Biochemist: The target is large ribosomal subunit protein bL21: MYALVEIKGKQYKAEKGALLTVDRLDTPEGQELEFDSVLLTSDGEKVSVGTPYVDGVKVKVSVEGEEKGDKVTIFKFKKRKAYRKRQGHRQKYSSIRVTDIIGA

The starting nanobody is: EVQLVESGGGLVQPGGSLRLSCAASGFTFSINVMSWVRQAPGKGLEWIGRISSEGNPAYNPSLKSLVTISRDNSKNTLYLQMNSLRAEDTATYYCAKLTIIIGRGRPGYRPAYWGQGTTVTVSS

Computed backbone of the complex, before any changes:
């Protein structure tokens, strides 16, 4: 049994026990969340495909922490005049554990 | 195991005040959104309000003038202060731990765990 869940415009395969690394959710470690943005479910025999979402299905997760990605350099532009300004940036991620797929 | 134990209920006269407490255990209280809900005899559940992990409350507009929700994260305790009580406030009051539903737009909240409740009777 798995679900395809949309989180902040990206898609993730959710299975019970899976650890997903997603864009930061601004949700503290230990918090439980339910995602209702389920695009598809599969039980190994039947696939349910949403239009765009499958109704009545949620992916339950627990936030296990935050992670930082690699530091990258960001260039800024202004439309009225072009210039480059280097900034250090580090994308933040949340680690979430799939604890259940509800309604599937 | 999540446990929520409400206390402080009892008999109170109309116009009186009462403070309810909810002792929480089995989860990290300080990071969770908490809520109060009540049920009058023979009636459905009525949401009273919620309070963020930082202590910022949001209330049912019809009850906002009567209630104050607070929390003490060092004691793992949620509070409900009620003032100017009326007979219609007679109910069982429940403490709840909320879960957050996200993904399809604005976030929602769902009570995930409930206490046994504490009964408040407003009567002469």
């Amino acid at each position: 049994m798995y679900a395809l869940v949309e989180i902040k415009g990206k898609q993730y395969k959710a299975e019970k026990g899976a650890l997903l690394t997603v864009d930061r959710l601004d949700t503290p470690e230990g918090q439980e969340l339910e995602f209702d943005s389920v695009l598809l479910t599969s039980d190994g025999e039947k696939v349910s495909v949403g239009t765009p979402y499958v109704d009545g299905v949620k992916v339950k997760v627990s936030v296990e922490g935050e992670e930082k990605g690699d530091k990258v350099t960001i260039f800024k532009f202004k439309k009225r005049k072009a210039y480059r300004k280097r900034q250090g940036h580090r994308q933040k991620y949340s680690s979430i554990r799939v604890t259940d797929i509800i309604g599937a | 195991e999540v446990q929520l134990v409400e206390s402080g209920g009892g008999l109170v006269q109309p116009g009186g005040s009462l403070r309810l407490s909810c002792a929480a255990s089995g989860f990290t209280f300080s990071i969770n959104v908490m809520s109060w809900v009540r049920q009058a005899p023979g009636k459905g559940l009525e949401w009273i309000g919620r309070i963020s992990s930082e202590g910022n409350p949001a209330y049912n507009p019809s009850l906002k003038s009567l209630v104050t929700i607070s929390r003490d994260n060092s004691k793992n305790t949620l509070y409900l202060q009620m003032n100017s009580l009326r007979a219609e406030d007679t109910a069982t009051y429940y403490c709840a731990k909320l879960t957050i539903i996200i993904g399809r737009g604005r976030p929602g909240y769902r009570p995930a765990y409930w206490g046994q409740g504490t009964t408040v009777t407003v009567s002469s």

Structural biologist: Every structure and binding outcome here is predicted, and none is measured.

Biochemist: The first step makes Ile102Gln, Arg104Pro and Arg110Lys in the binder's CDR3 loop, numbering sequentially along the chain. Ile102 pairs its backbone with target Glu34 and Asp36 and rests on Phe35. Arg104 hydrogen-bonds to target Asp36 and Val54 and forms a salt bridge with Asp55, as Arg110 does with Glu34. Do these replacements reduce binding?

Structural biologist: Yes, predicted binding falls sharply, with no reliable placement on the target. Proline lacks a backbone hydrogen-bond donor, which may matter, but the three effects can't be separated.

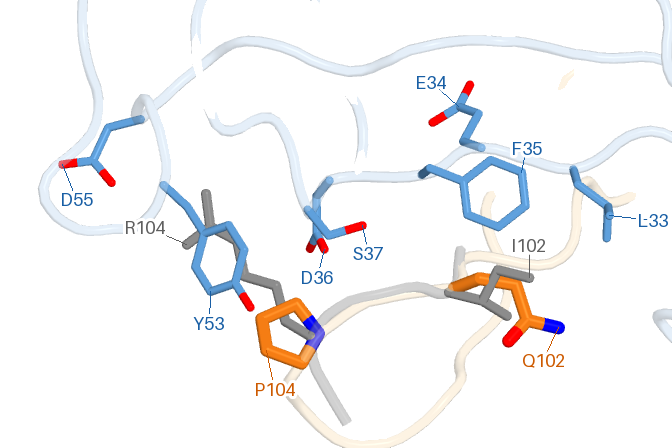
Ile102Gln and Arg104Pro near target Phe35, Asp36 and Asp55, with old side chains gray, new ones orange and target residues blue. Dashes in these pictures mark polar contacts in a single prediction; the discussion ignores those that don't recur across predictions.

Biochemist: Is binding lower or higher after Arg110Lys alone, at the salt bridge to target Glu34?

Structural biologist: Lower, in the prediction, and the docking is uncertain. Lysine keeps the charge, so arginine's reach or its broad guanidinium group probably matters too.

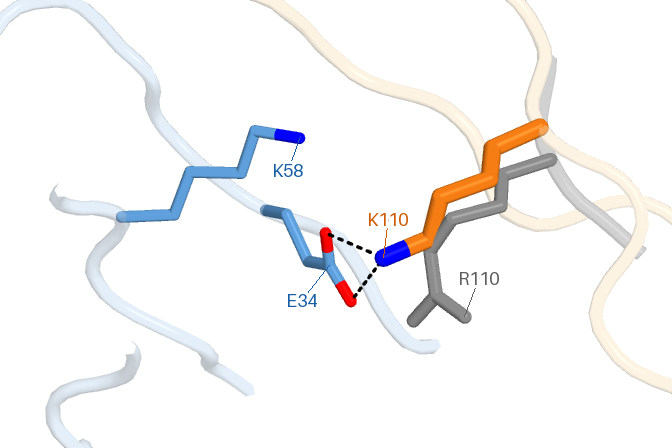
Arg110Lys beside target Glu34 and Lys58.

Biochemist: Binder Ile100 lies against target Leu33, and Ile101 against target Asp36 and Lys58. I only have budget for improvements. Does Ile100Thr with Ile101Thr and Arg104Asn qualify?

Structural biologist: It doesn't; modelled binding drops steeply, leaving no dependable complex. Threonines offer less nonpolar surface, and asparagine lacks arginine's length and charge. Any of these could contribute.

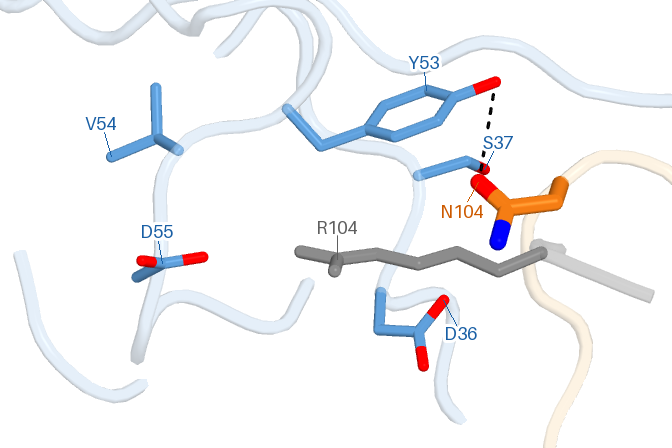
Arg104Asn near target Asp36, Tyr53 and Asp55.

Biochemist: Asn32, in the binder's CDR1, grazes target Gln31, while Lys97 in CDR3 forms a salt bridge with target Glu32. If we make Asn32Ser, Lys97Arg and Arg104Lys, do we lose affinity?

Structural biologist: No, predicted affinity is about the same, so the start remains the working design. Ser32 has no stable contact, and Arg97 only brushes target Gly30 and Glu32. Lys104 loses the bridge to target Asp55 but keeps its backbone bond to Asp36 and still lies along Asp36, Ser37 and Tyr53. A long, positive side chain may be enough there.

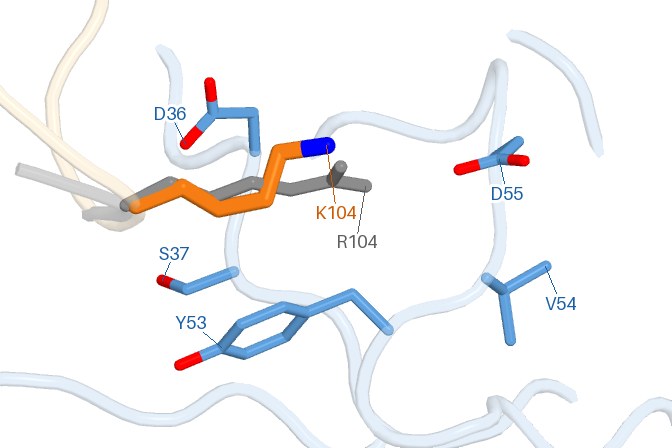
Arg104Lys alongside target Asp36, Ser37, Tyr53 and Asp55.

Biochemist: Ser53, in the binder's CDR2, has no lasting contact with the target. Does Ser53Tyr reduce binding?

Structural biologist: No, it increases computed binding and joins the working design. The tyrosine settles against target Pro28, and binder Ile31 gains a backbone hydrogen bond to target Gln31. Aromatic rings pack well on proline, and this one probably spans a gap that serine cannot.

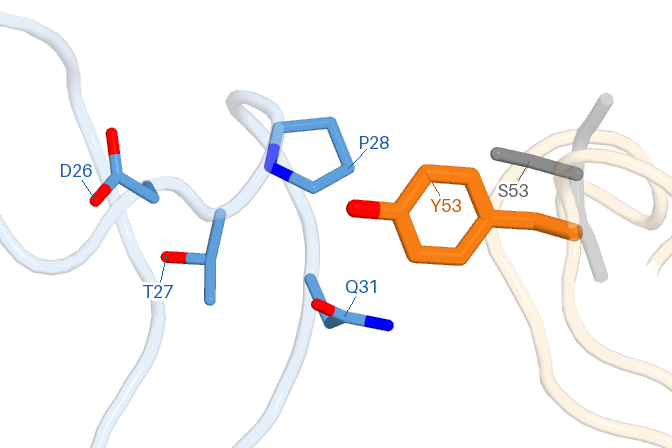
Ser53Tyr by target Asp26, Pro28 and Gln31.

Biochemist: Binder Ile31 also packs against target Pro28 and Gly30, Ile100 touches target Leu33, and Gly103 skims target Asp36, Ser37 and Tyr53. Is binding lower or higher after Ile31Leu, Ile100Leu and Gly103Phe?

Structural biologist: Much lower, by prediction, with no trustworthy bound arrangement. A ring in place of glycine could crowd the interface, though the leucines' different branching might also matter.

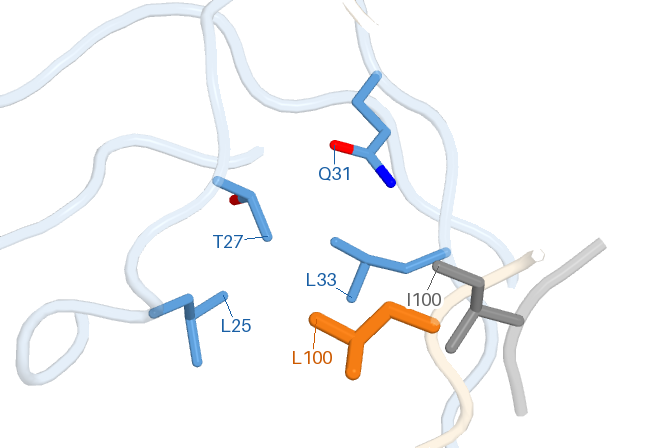
Ile100Leu among target Leu25, Thr27, Gln31 and Leu33.

Biochemist: In the working design, Lys97 only just reaches target Glu32, Thr99 leans on target Glu34, and Arg104 still pairs with target Asp55. Does Lys97Tyr with Thr99Gly and Arg104Asn qualify for my budget?

Structural biologist: It doesn't; expected binding goes far down, and the binder's position is unresolved. Losing two positive charges beside an acidic surface is a plausible cause, and glycine may also loosen the loop.

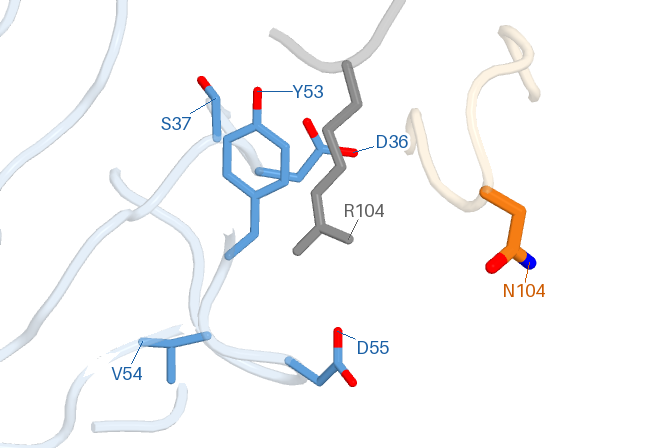
Arg104Asn, laid onto the earlier design's pose, near target Asp36, Tyr53 and Asp55.

Biochemist: Binder Ile100, Ile102 and Arg110 meet target Leu33, Phe35 and Glu34, respectively. If we make Ile100Arg, Ile102Asn and Arg110His, do we lose affinity?

Structural biologist: Yes, predicted affinity falls heavily, and no convincing complex emerges. Polar groups would face nonpolar strand residues, and histidine is a short, mostly neutral partner for glutamate, but no single replacement can be blamed.

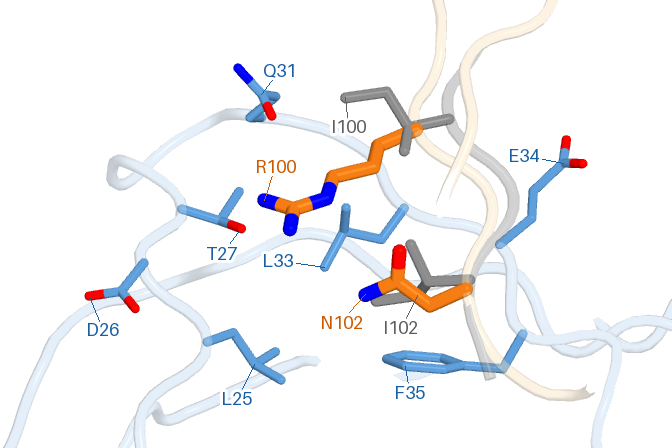
Ile102Asn and Ile100Arg near target Leu25, Leu33 and Phe35.

Biochemist: Does Arg104Gly alone reduce binding, given that arginine's contacts with target Asp36, Ser37, Tyr53 and Asp55?

Structural biologist: Yes, it greatly reduces modelled binding, with no clear docking. Since lysine is tolerated without the salt bridge, the likelier costs are lost packing, lost overall charge or added flexibility.

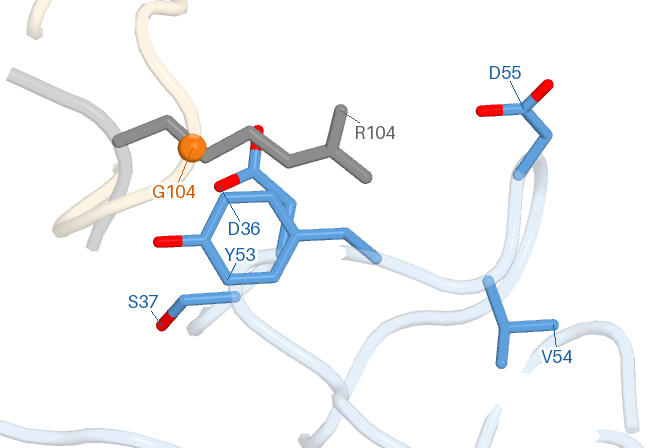
Arg104Gly beside target Asp36, Ser37, Tyr53 and Asp55.

Biochemist: Binder Tyr53 covers target Pro28, while Ile101 and Arg104 both touch target Asp36. Is binding lower or higher after Tyr53Thr, Ile101Thr and Arg104Leu?

Structural biologist: Far lower, as computed, and the new contacts can't be assigned. The ring, some nonpolar surface and a positive charge all go at once, so each is a suspect.

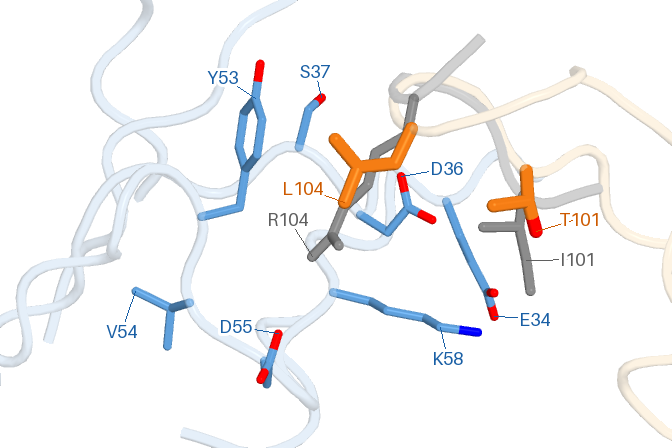
Arg104Leu and Ile101Thr near target Asp36, Asp55 and Lys58.

Biochemist: Binder Thr99 sits against target Glu34. Does Thr99Asn earn a place in my budget?

Structural biologist: It doesn't; predicted binding is flat, so threonine stays. Asparagine keeps the packing and adds a hydrogen bond to target Glu34, which perhaps only repays the cost of displacing water.

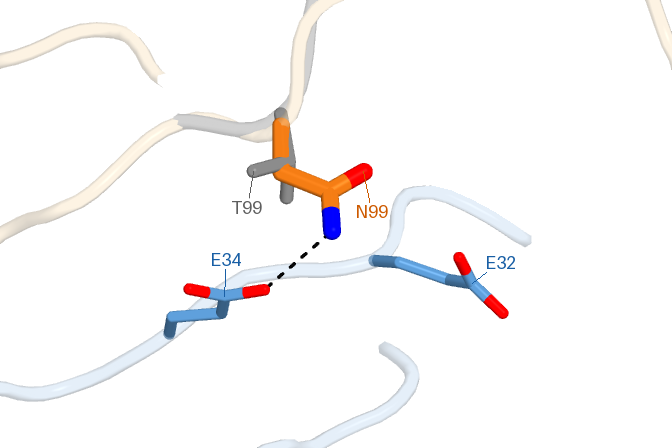
Thr99Asn next to target Glu32 and Glu34.

Biochemist: Binder Gly103 makes only glancing contact with target Asp36, Ser37 and Tyr53. If we make Gly103Tyr, do we lose affinity?

Structural biologist: Yes, expected affinity plunges, and the binder has no settled placement. As in the step containing phenylalanine here, there may be no room for a ring, or the loop may need glycine's backbone freedom.

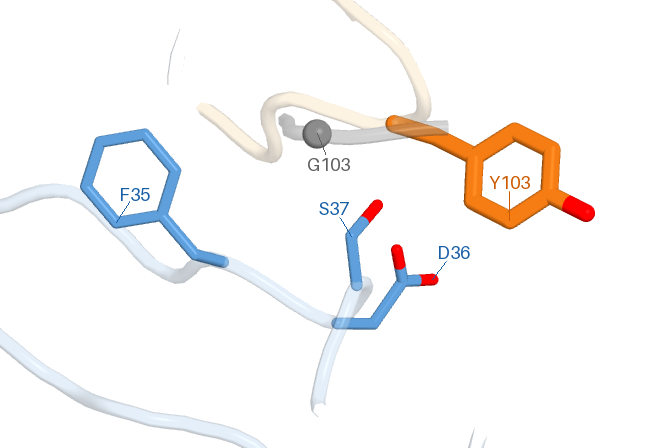
Gly103Tyr by target Phe35, Asp36 and Ser37.

Biochemist: Does Arg110Phe, replacing the salt-bridge partner of target Glu34, reduce binding?

Structural biologist: Yes, predicted binding is much weaker, without a credible complex. Phenylalanine offers the carboxylate neither charge nor hydrogen bonds, which could explain why it costs more than lysine does.

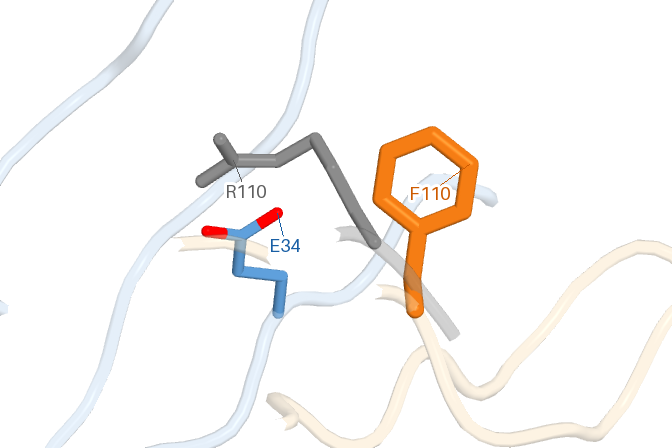
Arg110Phe with target Glu34.

Biochemist: Is binding lower or higher after Ile101Asn, where the isoleucine lies against target Asp36 and Lys58?

Structural biologist: Much lower in the model, with the docking undetermined. Although those neighbors are charged, their side chains have carbon stems, which probably suit a nonpolar partner.

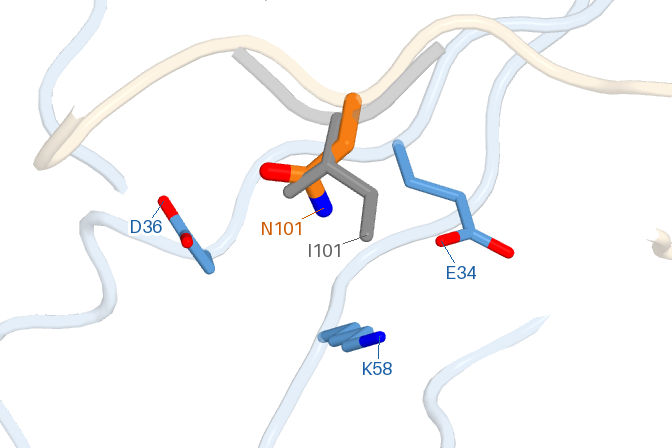
Ile101Asn among target Glu34, Asp36 and Lys58.

Biochemist: And Ile101Phe, facing the same target residues: does it qualify as an improvement?

Structural biologist: It doesn't; computed binding drops a long way, again with no reliable placement. Being nonpolar is apparently insufficient, and isoleucine's compact, branched shape seems to count too.

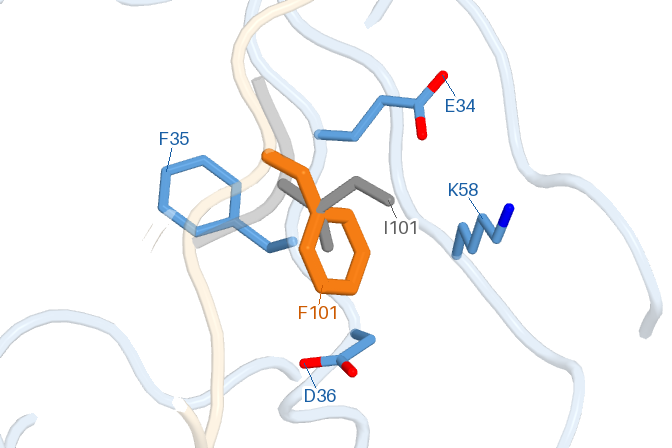
Ile101Phe near target Phe35, Asp36 and Lys58.

Biochemist: Binder Ile31 rests on target Pro28, Gly30 and Gln31, with a backbone bond to that glutamine. If we make Ile31Asn, do we lose affinity?

Structural biologist: No, we gain a great deal of predicted affinity, and this becomes the working design. Asn31 keeps only the Pro28 contact and adds a hydrogen bond to the backbone of target Glu29. Target Gln31 now packs against binder Asn32 and bonds to the backbones of binder Val33 and Leu98. A small polar residue probably suits the target loop's exposed backbone and lets its neighbors settle closer.

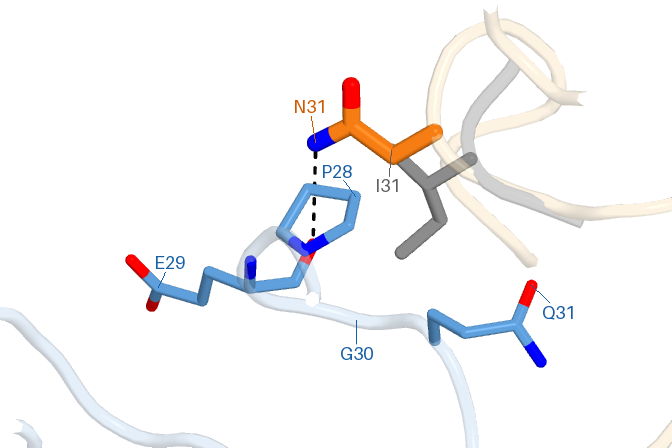
Ile31Asn beside target Pro28, Glu29, Gly30 and Gln31.

Biochemist: In the binder's CDR3, Gly108 has no persistent contact, while Ala112 and Tyr113 lightly brush target Glu32. Do Gly108Ser, Ala112Ser and Tyr113Lys reduce binding?

Structural biologist: No, they increase modelled binding, and all three enter the working design. Ser112 hydrogen-bonds to target Glu32, while Ser108 and Lys113 have no regular target partner. The new bond may help, as may extra positive charge near an acidic surface, but neither is isolated.

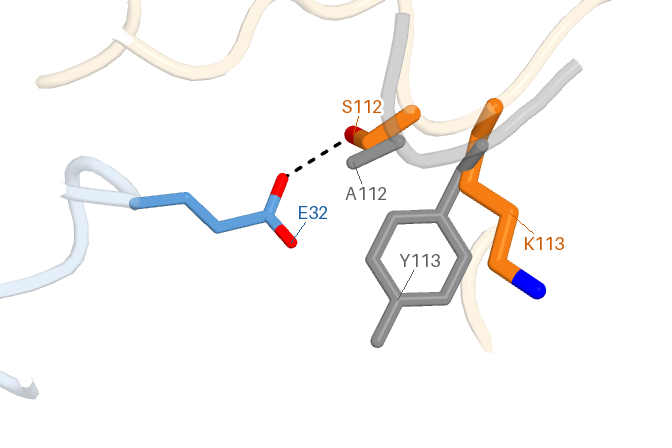
Ala112Ser and Tyr113Lys with target Glu32.

Biochemist: Which design ranks best overall?

Structural biologist: The one carrying Ile31Asn, Ser53Tyr, Gly108Ser, Ala112Ser and Tyr113Lys, predicted to bind far better than the start, through a confidently modelled interface: EVQLVESGGGLVQPGGSLRLSCAASGFTFSNNVMSWVRQAPGKGLEWIGRISYEGNPAYNPSLKSLVTISRDNSKNTLYLQMNSLRAEDTATYYCAKLTIIIGRGRPSYRPSKWGQGTTVTVSS

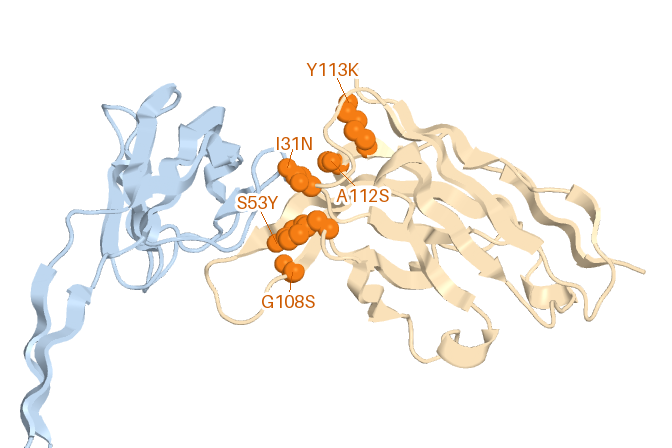
The whole final complex, with the target pale blue, the binder pale orange and side chains that differ from the start as orange spheres.

Biochemist: So what does this target want from a binder?

Structural biologist: The predictions favor a CDR3 that pairs backbone to backbone with target Glu32 through Asp36. Binder Ile100 and Ile102 cover target Leu33 and Phe35, though they are only varied alongside other replacements. Binder position 101 favors a compact nonpolar side chain, and 103 glycine.

The target's acidic residues favor positive or hydrogen-bonding partners: binder Arg110 for Glu34, a long positive residue at 104 near Asp36 and Asp55, and possibly Ser112 for Glu32. Against the target loop around Pro28, the predictions prefer tyrosine at binder position 53 and asparagine at 31.

They argue against rings at binder positions 101 and 103, a polar residue at 101, stripping the side chain from 104, and replacing Arg110, even with lysine.